Designing a nanobody against Immunity protein 53

The target is Immunity protein 53 from Micrococcales, or possibly one domain of it. Its sequence is: MISADIAAEEGWDWPLSVDSVTYMCGEGNAIIVKADGELYALNGLAKGQGYADLDPIWLDDPEVDGLKVDAGSLTDYVLEQCGY

The binder is a 125-residue nanobody, which starts as: QVQLVESGGGSVQAGGSLRLSCVASGDTPLLSAVGWFRQAPGKEREGVAALITYNGATYYADSVKGRFTVSLDNAKNTVYLQMNSLKPEDTALYYCAASYSLSTGLLNEKRYRYWGQGTQVTVSA

Backbone model:
């Protein structure tokens, strides 16, 4: 379970429209997040395995139209939690 | 962690061609995107070309479309930038960049966490 509270404590921006997700450590170093019963890809390896686009729960960047909030810190955090 | 090393820069006359190489080492299977950026003296660094590793999709700045081609050789962990029909305004220090995360701004340098040292390209009139 990862939440926006953890992001605040760690000092990075929470990039998702939901306030928490369950992460999954997939085969081949894929990382996935589960929200509201759906499985979303968090990295390219998970995208290559056919997990859903993150877009439905990925926040729009408030400063730049057409961009999403940087998911890099969340990605690094989950990679670390999975030992990848 | 991934290390990126560029090569292939040099001097060429306008209309010429160069191919830049970027060799990646380390946790290369984790890469989701790779890109090329350039910085001319006195200018901000700008995105030139990018490639999504899991589907091969490519993106180009308008100023280089039709002249530059980005490609990836997975077997060699090497990203290439083929630069044709070079112009003096292409003169810049060219950087290779990579990211583990998904990105929606493939030509935005803030979306890349790993960078090479740069290789100089000089195009004379």
């Amino acid at each position: 379970m990862i939440s926006a509270d953890i992001a605040a404590e760690e000092g990075w921006d929470w990039p998702l429209s939901v306030d928490s997700v369950t992460y999954m450590c997939g085969e081949g170093n894929a990382i996935i997040v589960k929200a509201d019963g759906e499985l979303y890809a968090l990295n390219g390896l998970a995208k290559g395995q056919g997990y859903a686009d993150l877009d439905p729960i990925w926040l729009d960047d408030p400063e730049v139209d057409g961009l999403k909030v940087d998911a890099g810190s969340l990605t690094d955090y989950v990679l670390e939690q999975c030992g990848y | 962690q991934v290390q990126l090393v560029e090569s292939g820069g040099g001097s060429v006359q306008a209309g010429g061609s160069l191919r830049l190489s970027c060799v990646a080492s380390g946790d290369t299977p984790l890469l989701s995107a790779v890109g090329w950026f350039r910085q001319a003296p006195g200018k901000e660094r700008e995105g030139v070309a990018a490639l999504i590793t899991y589907n091969g999709a490519t993106y180009y700045a308008d100023s280089v479309k039709g002249r530059f081609t980005v490609s990836l050789d997975n077997a060699k962990n090497t990203v290439y930038l083929q630069m044709n029909s070079l112009k003096p305004e292409d003169t810049a220090l060219y950087y290779c960049a990579a990211s583990y995360s998904l990105s929606t701004g493939l030509l935005n340098e803030k979306r890349y966490r790993y960078w090479g040292q740069g290789t100089q390209v000089t195009v004379s009139a």

The site spans a helical stretch of the target around G44 and K47, a loop region running through W58, D61, K68 and D70, and another helix from G72 to L79. The nanobody meets it with its binding loops, CDR1, CDR2 and CDR3. Residues are numbered sequentially along each chain, not by an antibody scheme. Every structure and effect here is a computed prediction, unverified by experiment.

Each design is built on, and compared with, the best one so far, called the parent. Substitutions are always in the binder.

We begin in CDR3, where R113 forms salt bridges with the target's D70 and D76, lies against G72 and hydrogen bonds to S73. Is a design with R113→K at least as good as the parent?

Prediction: No, it falls far short. The model no longer places the binder with confidence. Lysine keeps the positive charge, so the likely loss is arginine's broad guanidinium group, which can reach several partners at once.

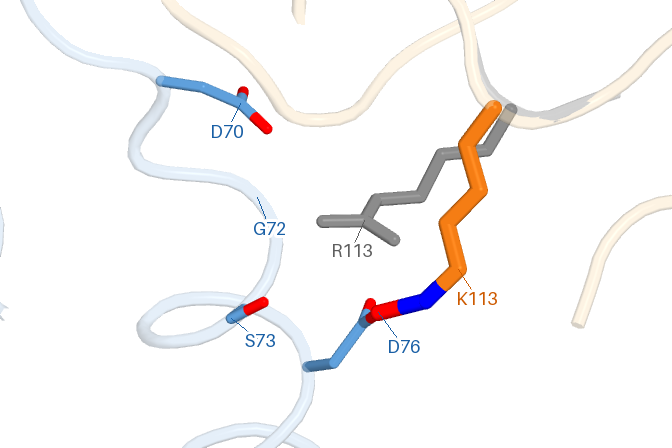
R113→K beside the target's D70, G72, S73 and D76, with the old side chain gray, the new one orange and target residues blue. Only one of the repeated predictions is pictured each time, with dashes for its possible hydrogen bonds; the text goes by what most predictions agree on, which may be fewer bonds.

Also in CDR3, G105 grazes the target's L67, while R111 pairs with D61, hydrogen bonds to the K68 backbone and rests on D70. If we introduce G105→S/R111→S, does binding go down?

Prediction: Yes, it drops, and no reliable pose emerges. Serine has neither the charge nor the reach to replace R111, though the change at 105 may contribute too.

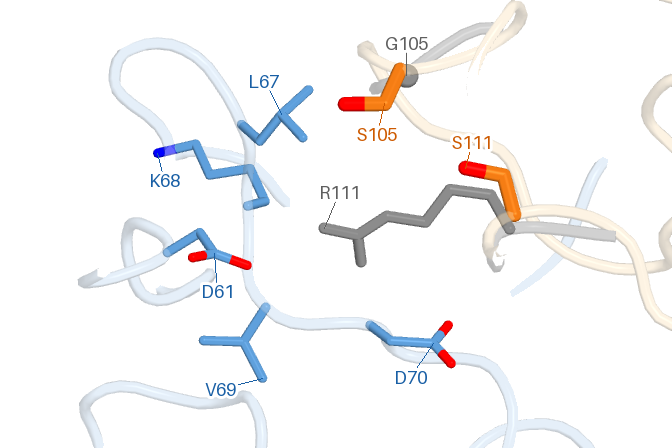
G105→S/R111→S laid onto the parent's pose, with the target's D61 and L67 through D70.

Does G105→D, alone at that glancing contact with the target's L67, affect how the binder binds?

Prediction: It seems to: binding weakens, and the binder's placement becomes uncertain. So slight a contact explains little. The loop may need glycine's backbone freedom, or have little room for a side chain.

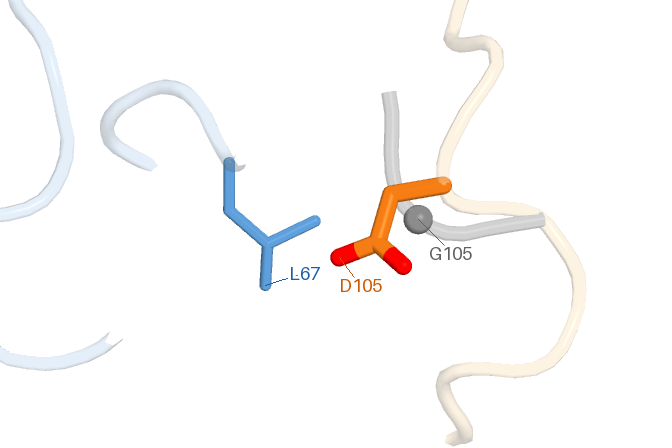
G105→D laid onto the parent's pose, near the target's L67.

S32 in CDR1 hydrogen bonds to the backbone of the target's G44, and L102 in CDR3 nestles among L42, N43, K47 and W58. Is S32→A/L102→W enhancing, neutral or detrimental for affinity?

Prediction: Strongly detrimental, with no dependable pose. Tryptophan may be too large for the hollow that leucine fills. Alanine also gives up a hydroxyl, and the two effects cannot be separated.

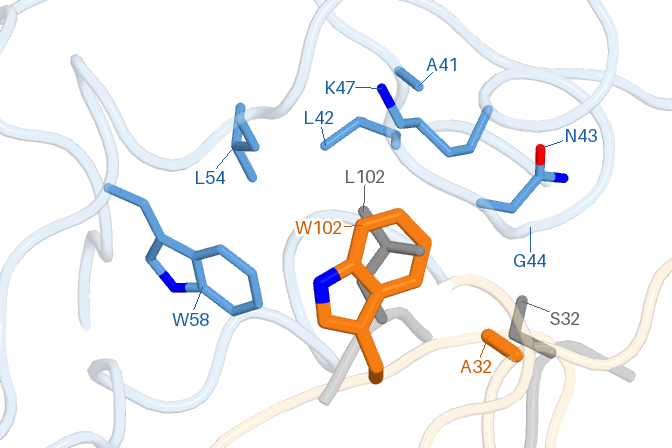
S32→A/L102→W with the target's A41 through G44, K47, L54 and W58.

L30 in CDR1 leans on the target's N29. The bar is to match the parent, so does L30→I clear it?

Prediction: No, it misses by a wide margin, and the model cannot settle on a complex. Isoleucine is just as oily as leucine but branches closer to the backbone, which suggests that shape matters here.

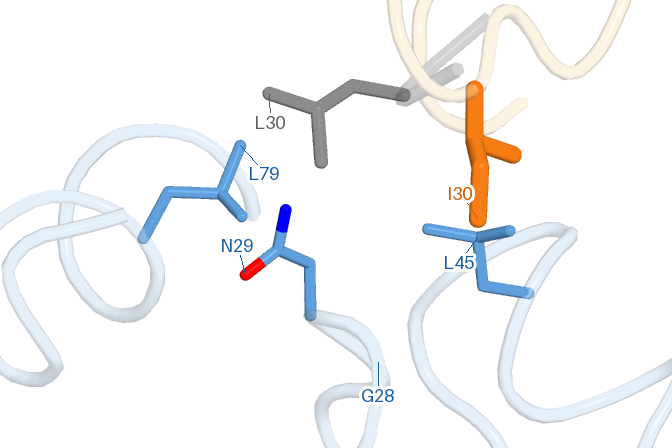
L30→I laid onto the parent's pose, with the target's G28, N29, L45 and L79.

Y100 in CDR3 lies against L79 on the target's helix. Does Y100→K lower binding?

Prediction: No, it goes up, and this design becomes the parent. Lysine still touches L79, while R113 loses its contacts with D70, G72 and S73, so the contacts do not account for the gain. A positive charge may simply suit this acidic target, whose D76 is nearby.

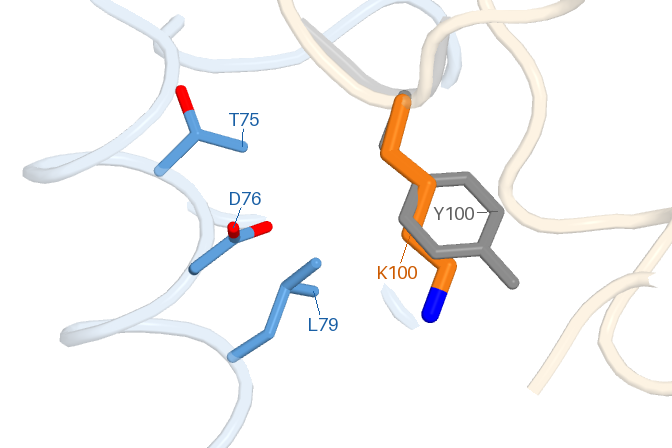
Y100→K with the target's T75, D76 and L79.

Next door, the binder's S99 has no lasting contact with the target. Does S99→L make any difference?

Prediction: It seems to: binding improves, and L99 is carried forward. The leucine makes no steady contact either, but R113 returns to the target's G72. The benefit is probably indirect, perhaps from better packing that supports CDR3.

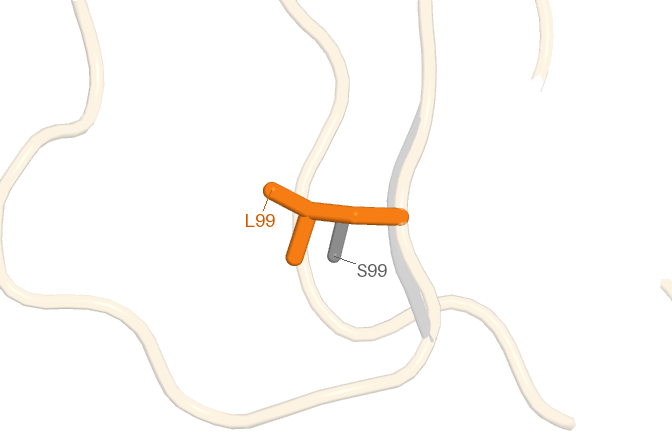
S99→L, with no target residue close enough to be drawn.

S101 in CDR3 sits against the target's T75. How should we classify S101→L: enhancing, neutral or detrimental?

Prediction: Detrimental, and heavily so. The model finds no convincing pose. A bulky, wholly nonpolar side chain may fit poorly so close to the target's backbone and its polar groups.

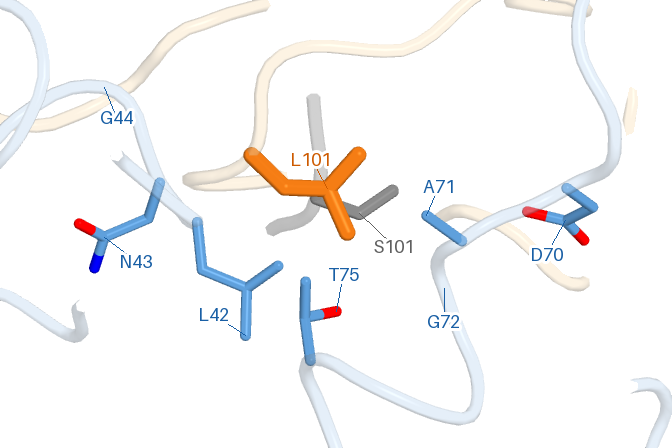
S101→L with the target's L42, N43, G44, D70, A71, G72 and T75.

The binder's S32 bonds to the target's G44 backbone, and Y54 in CDR2 covers G44 and K47. Can S32→H/Y54→Q equal or beat the parent?

Prediction: No, it falls well below, and the pose is uncertain. Glutamine lacks the flat ring that can lie over an exposed glycine and lysine's carbon chain. That is a plausible cause, but the histidine could also be responsible.

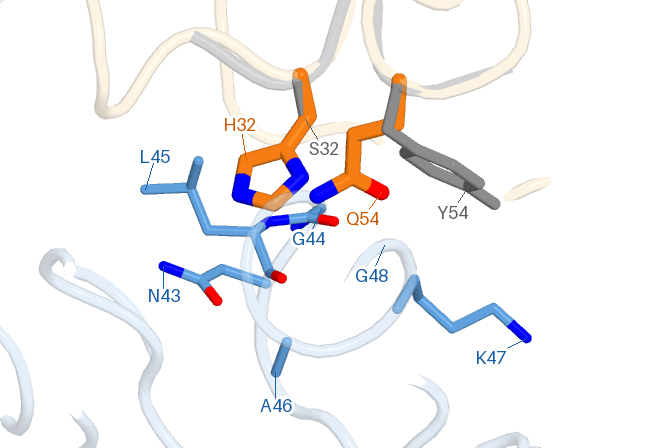
S32→H/Y54→Q laid onto the parent's pose, with the target's N43 through G48.

P29 in CDR1 only brushes the target's L45. If we make P29→N, does binding fall?

Prediction: No, it holds about steady. The new asparagine skims the target's G28, N29 and L45 without engaging them firmly, as might be expected at the rim of an interface. The parent keeps its proline.

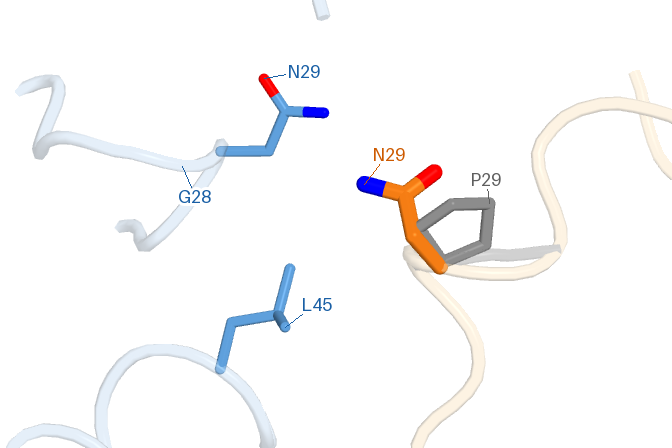
The binder's P29→N with the target's G28, N29 and L45.

Back in CDR3, S101 touches the target's T75 and N108 just reaches L67. Does S101→N/N108→F change binding?

Prediction: It seems to: binding improves, and both substitutions join the parent. N101 spreads across A71, G72 and T75, and F108 settles on V64 and L67, while the binder's T104 gives up a contact with L67. A neutral amide plausibly suits the start of the helix, and an aromatic ring the hydrophobic patch on the loop. Either or both could supply the gain.

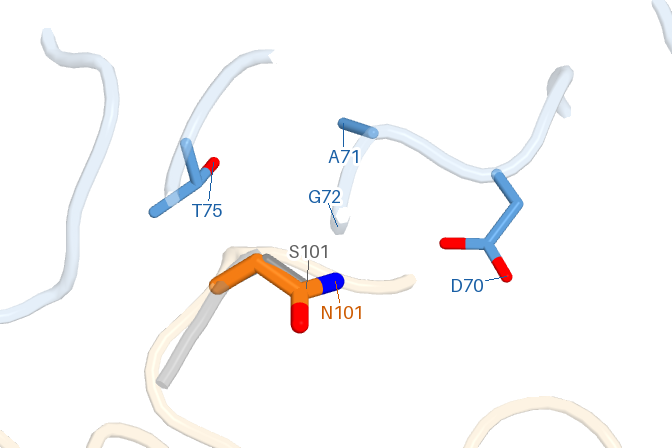
S101→N with the target's D70, A71, G72 and T75.

T104 in CDR3 rests on the target's W58 and K68 and hydrogen bonds to the K68 backbone. R113 lies on G72 and, in this parent, again pairs with both D70 and D76. Is T104→S/R113→W enhancing, neutral or detrimental?

Prediction: Sharply detrimental. S104 holds on to K68 but loses W58, probably for want of threonine's methyl group. W113 still covers G72 but cannot form salt bridges. Elsewhere, Y54 gains the target's G48 and F108 leaves V64. The lost charge pairing is a likely cause, though this design does not isolate it.

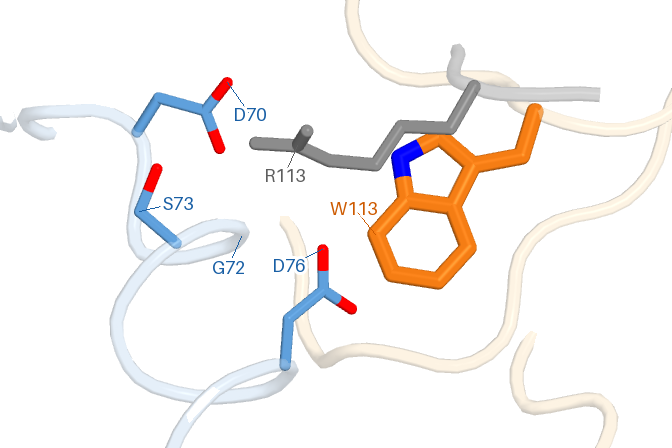
R113→W with the target's D70, G72, S73 and D76.

The binder's S32 still makes its hydrogen bond to the target's G44 backbone. Does S32→Y give a design at least as good as the parent?

Prediction: Yes, it surpasses the parent and takes its place. Y32 trades the hydrogen bond for packing against G44. Y54 extends to the target's G48 and L102 to L54, while K100 leaves L79. Glycine leaves the target's backbone exposed, and a broad ring probably covers it well. The serine's bond is evidently dispensable, which hints that the earlier losses with A32 and H32 owe something to their partner substitutions.

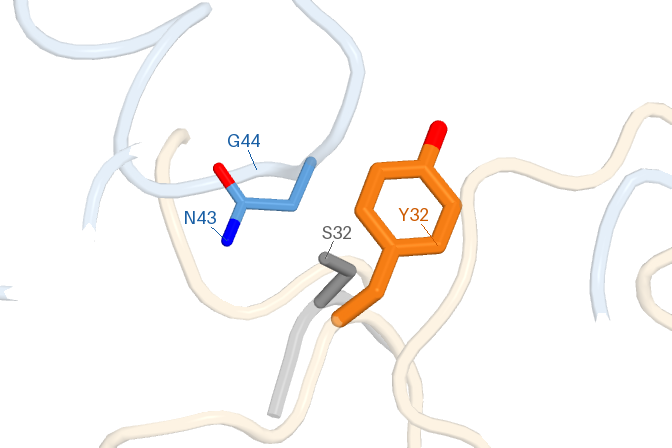
S32→Y with the target's N43 and G44.

The binder's T104 remains against the target's W58 and K68, bonded to the K68 backbone. Does binding go down with T104→W?

Prediction: Yes, it declines. Tryptophan touches D55, W58, L67 and K68 and hydrogen bonds to D55, but the bond to the K68 backbone disappears and F108 slips off V64. The wider footprint apparently does not repay the loss of threonine's close fit.

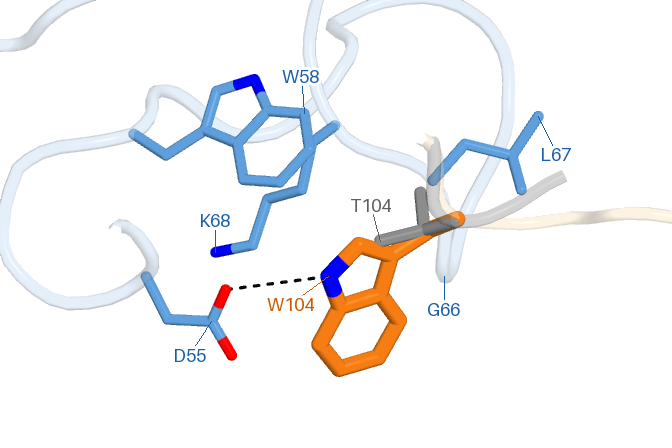
T104→W with the target's D55, W58, G66, L67 and K68.

The binder's L30 meets the target's N29, and R111 engages D61, D70 and the K68 backbone. Is binding affected by L30→K/R111→H?

Prediction: It seems so: binding weakens greatly, and no trustworthy pose remains. Histidine is shorter than arginine and mostly uncharged, making it an unlikely partner for D61. Position 30 has already proved sensitive, so the lysine may be costly as well.

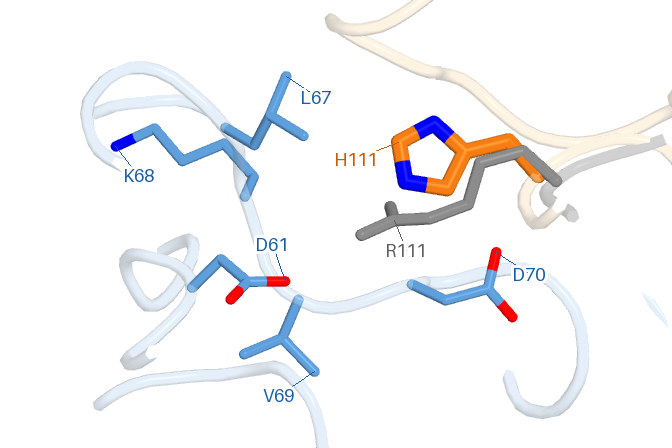
R111→H with the target's D61 and L67 through D70.

With the binder's L30 on the target's N29, and S103 in CDR3 scarcely reaching W58, would we call L30→F/S103→W enhancing, neutral or detrimental?

Prediction: Very detrimental. F30 reaches N29, L45, L79 and Y84, and W103 lands on L67. However, N101 loses A71, F108 loses V64, and R111 switches its salt bridge from D61 to D70. One or both of the large rings may be pushing CDR3 out of position.

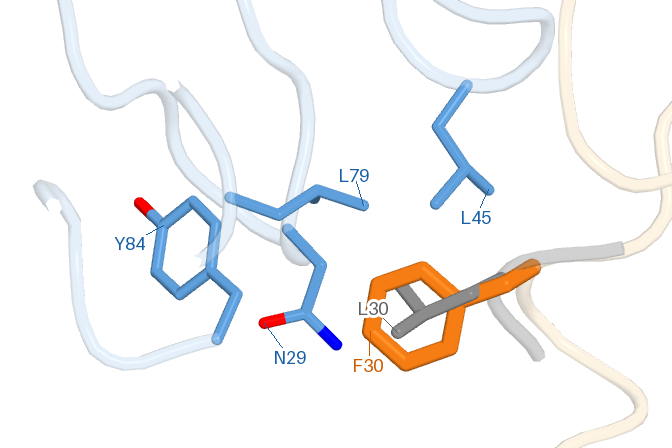
L30→F with the target's N29, L45, L79 and Y84.

The binder's N101 lies over the target's A71, G72 and T75. Does N101→D measure up to the parent?

Prediction: No, it falls a long way short. Aspartate keeps those contacts and adds a hydrogen bond to the G72 backbone, but brings a negative charge close to D70. R111 also picks up L67, and F108 loses V64. Since aspartate and asparagine are almost the same shape, charge repulsion is the likeliest explanation.

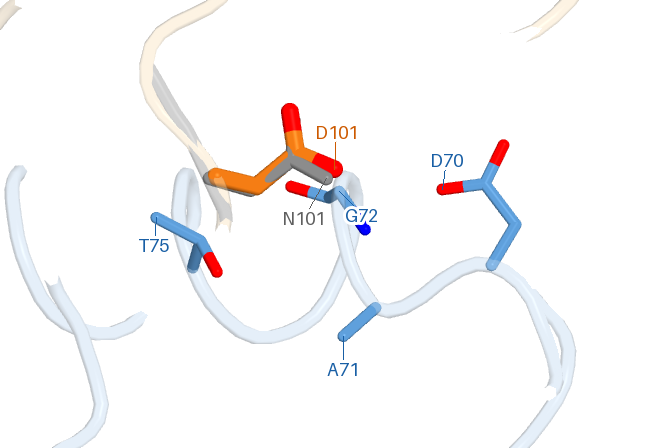
N101→D with the target's D70, A71, G72 and T75.

The binder's Y54 covers the target's G44, K47 and G48, and G105 sits at the edge of L67. Does Y54→F/G105→S reduce binding?

Prediction: Yes, it drops. Both new residues keep the old contacts, but CDR3 adjusts: T104 bonds to the target's G66 backbone and R111 touches L67, while F108 loses V64 and R113 loses G72. This fits the idea that the loop prefers glycine at 105, although the missing tyrosine hydroxyl could also matter.

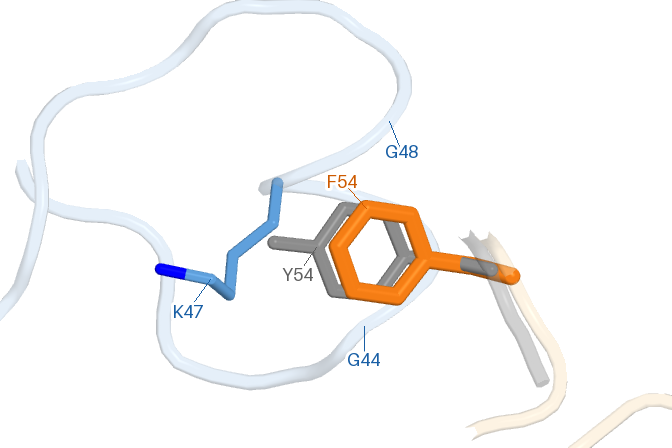
Y54→F with the target's G44, K47 and G48.

The best design overall carries S32→Y/S99→L/Y100→K/S101→N/N108→F. It is predicted to bind far better than the starting nanobody, with a confidently modelled interface. Its sequence is: QVQLVESGGGSVQAGGSLRLSCVASGDTPLLYAVGWFRQAPGKEREGVAALITYNGATYYADSVKGRFTVSLDNAKNTVYLQMNSLKPEDTALYYCAALKNLSTGLLFEKRYRYWGQGTQVTVSA

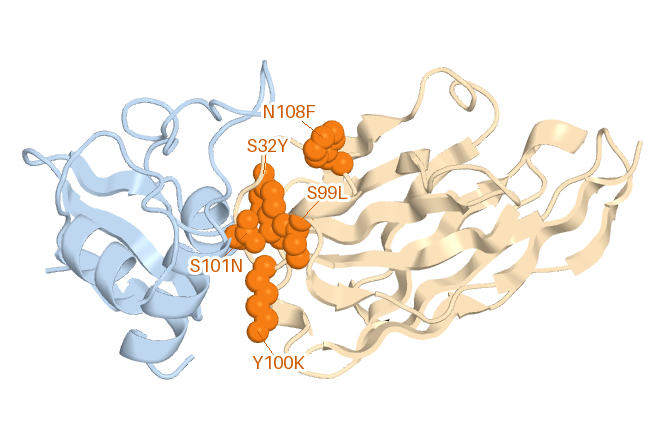
The final complex, with the target pale blue, the binder pale orange and the side chains that differ from the start as orange spheres.

What does this target want from a binder? The predictions favor arginines at binder positions 111 and 113, facing the target's D61, D70 and D76. At 113, even lysine is a poor replacement. They favor tyrosines at 32 and 54 over the flat surface around the target's G44, and leucine at 30 against its N29.

Through the middle of CDR3, the preferred residues are leucine at 102 in the hollow beside the target's W58, threonine at 104 bonded to the K68 backbone, and glycine at 105. Asparagine at 101, against the helix, and phenylalanine at 108, on V64 and L67, are favored as a pair. Leucine at 99 and lysine at 100 help in the model without steady target contacts in the final design.

The predictions argue against a negative charge near the target's D70, leucine at binder position 101, and tryptophan at 104. Designs with large rings at 30, 102 or 103 also fare badly, though each carries a second substitution. On this surface, touching more of the target is not enough to improve predicted binding, and matching its shape and charge appears to matter more.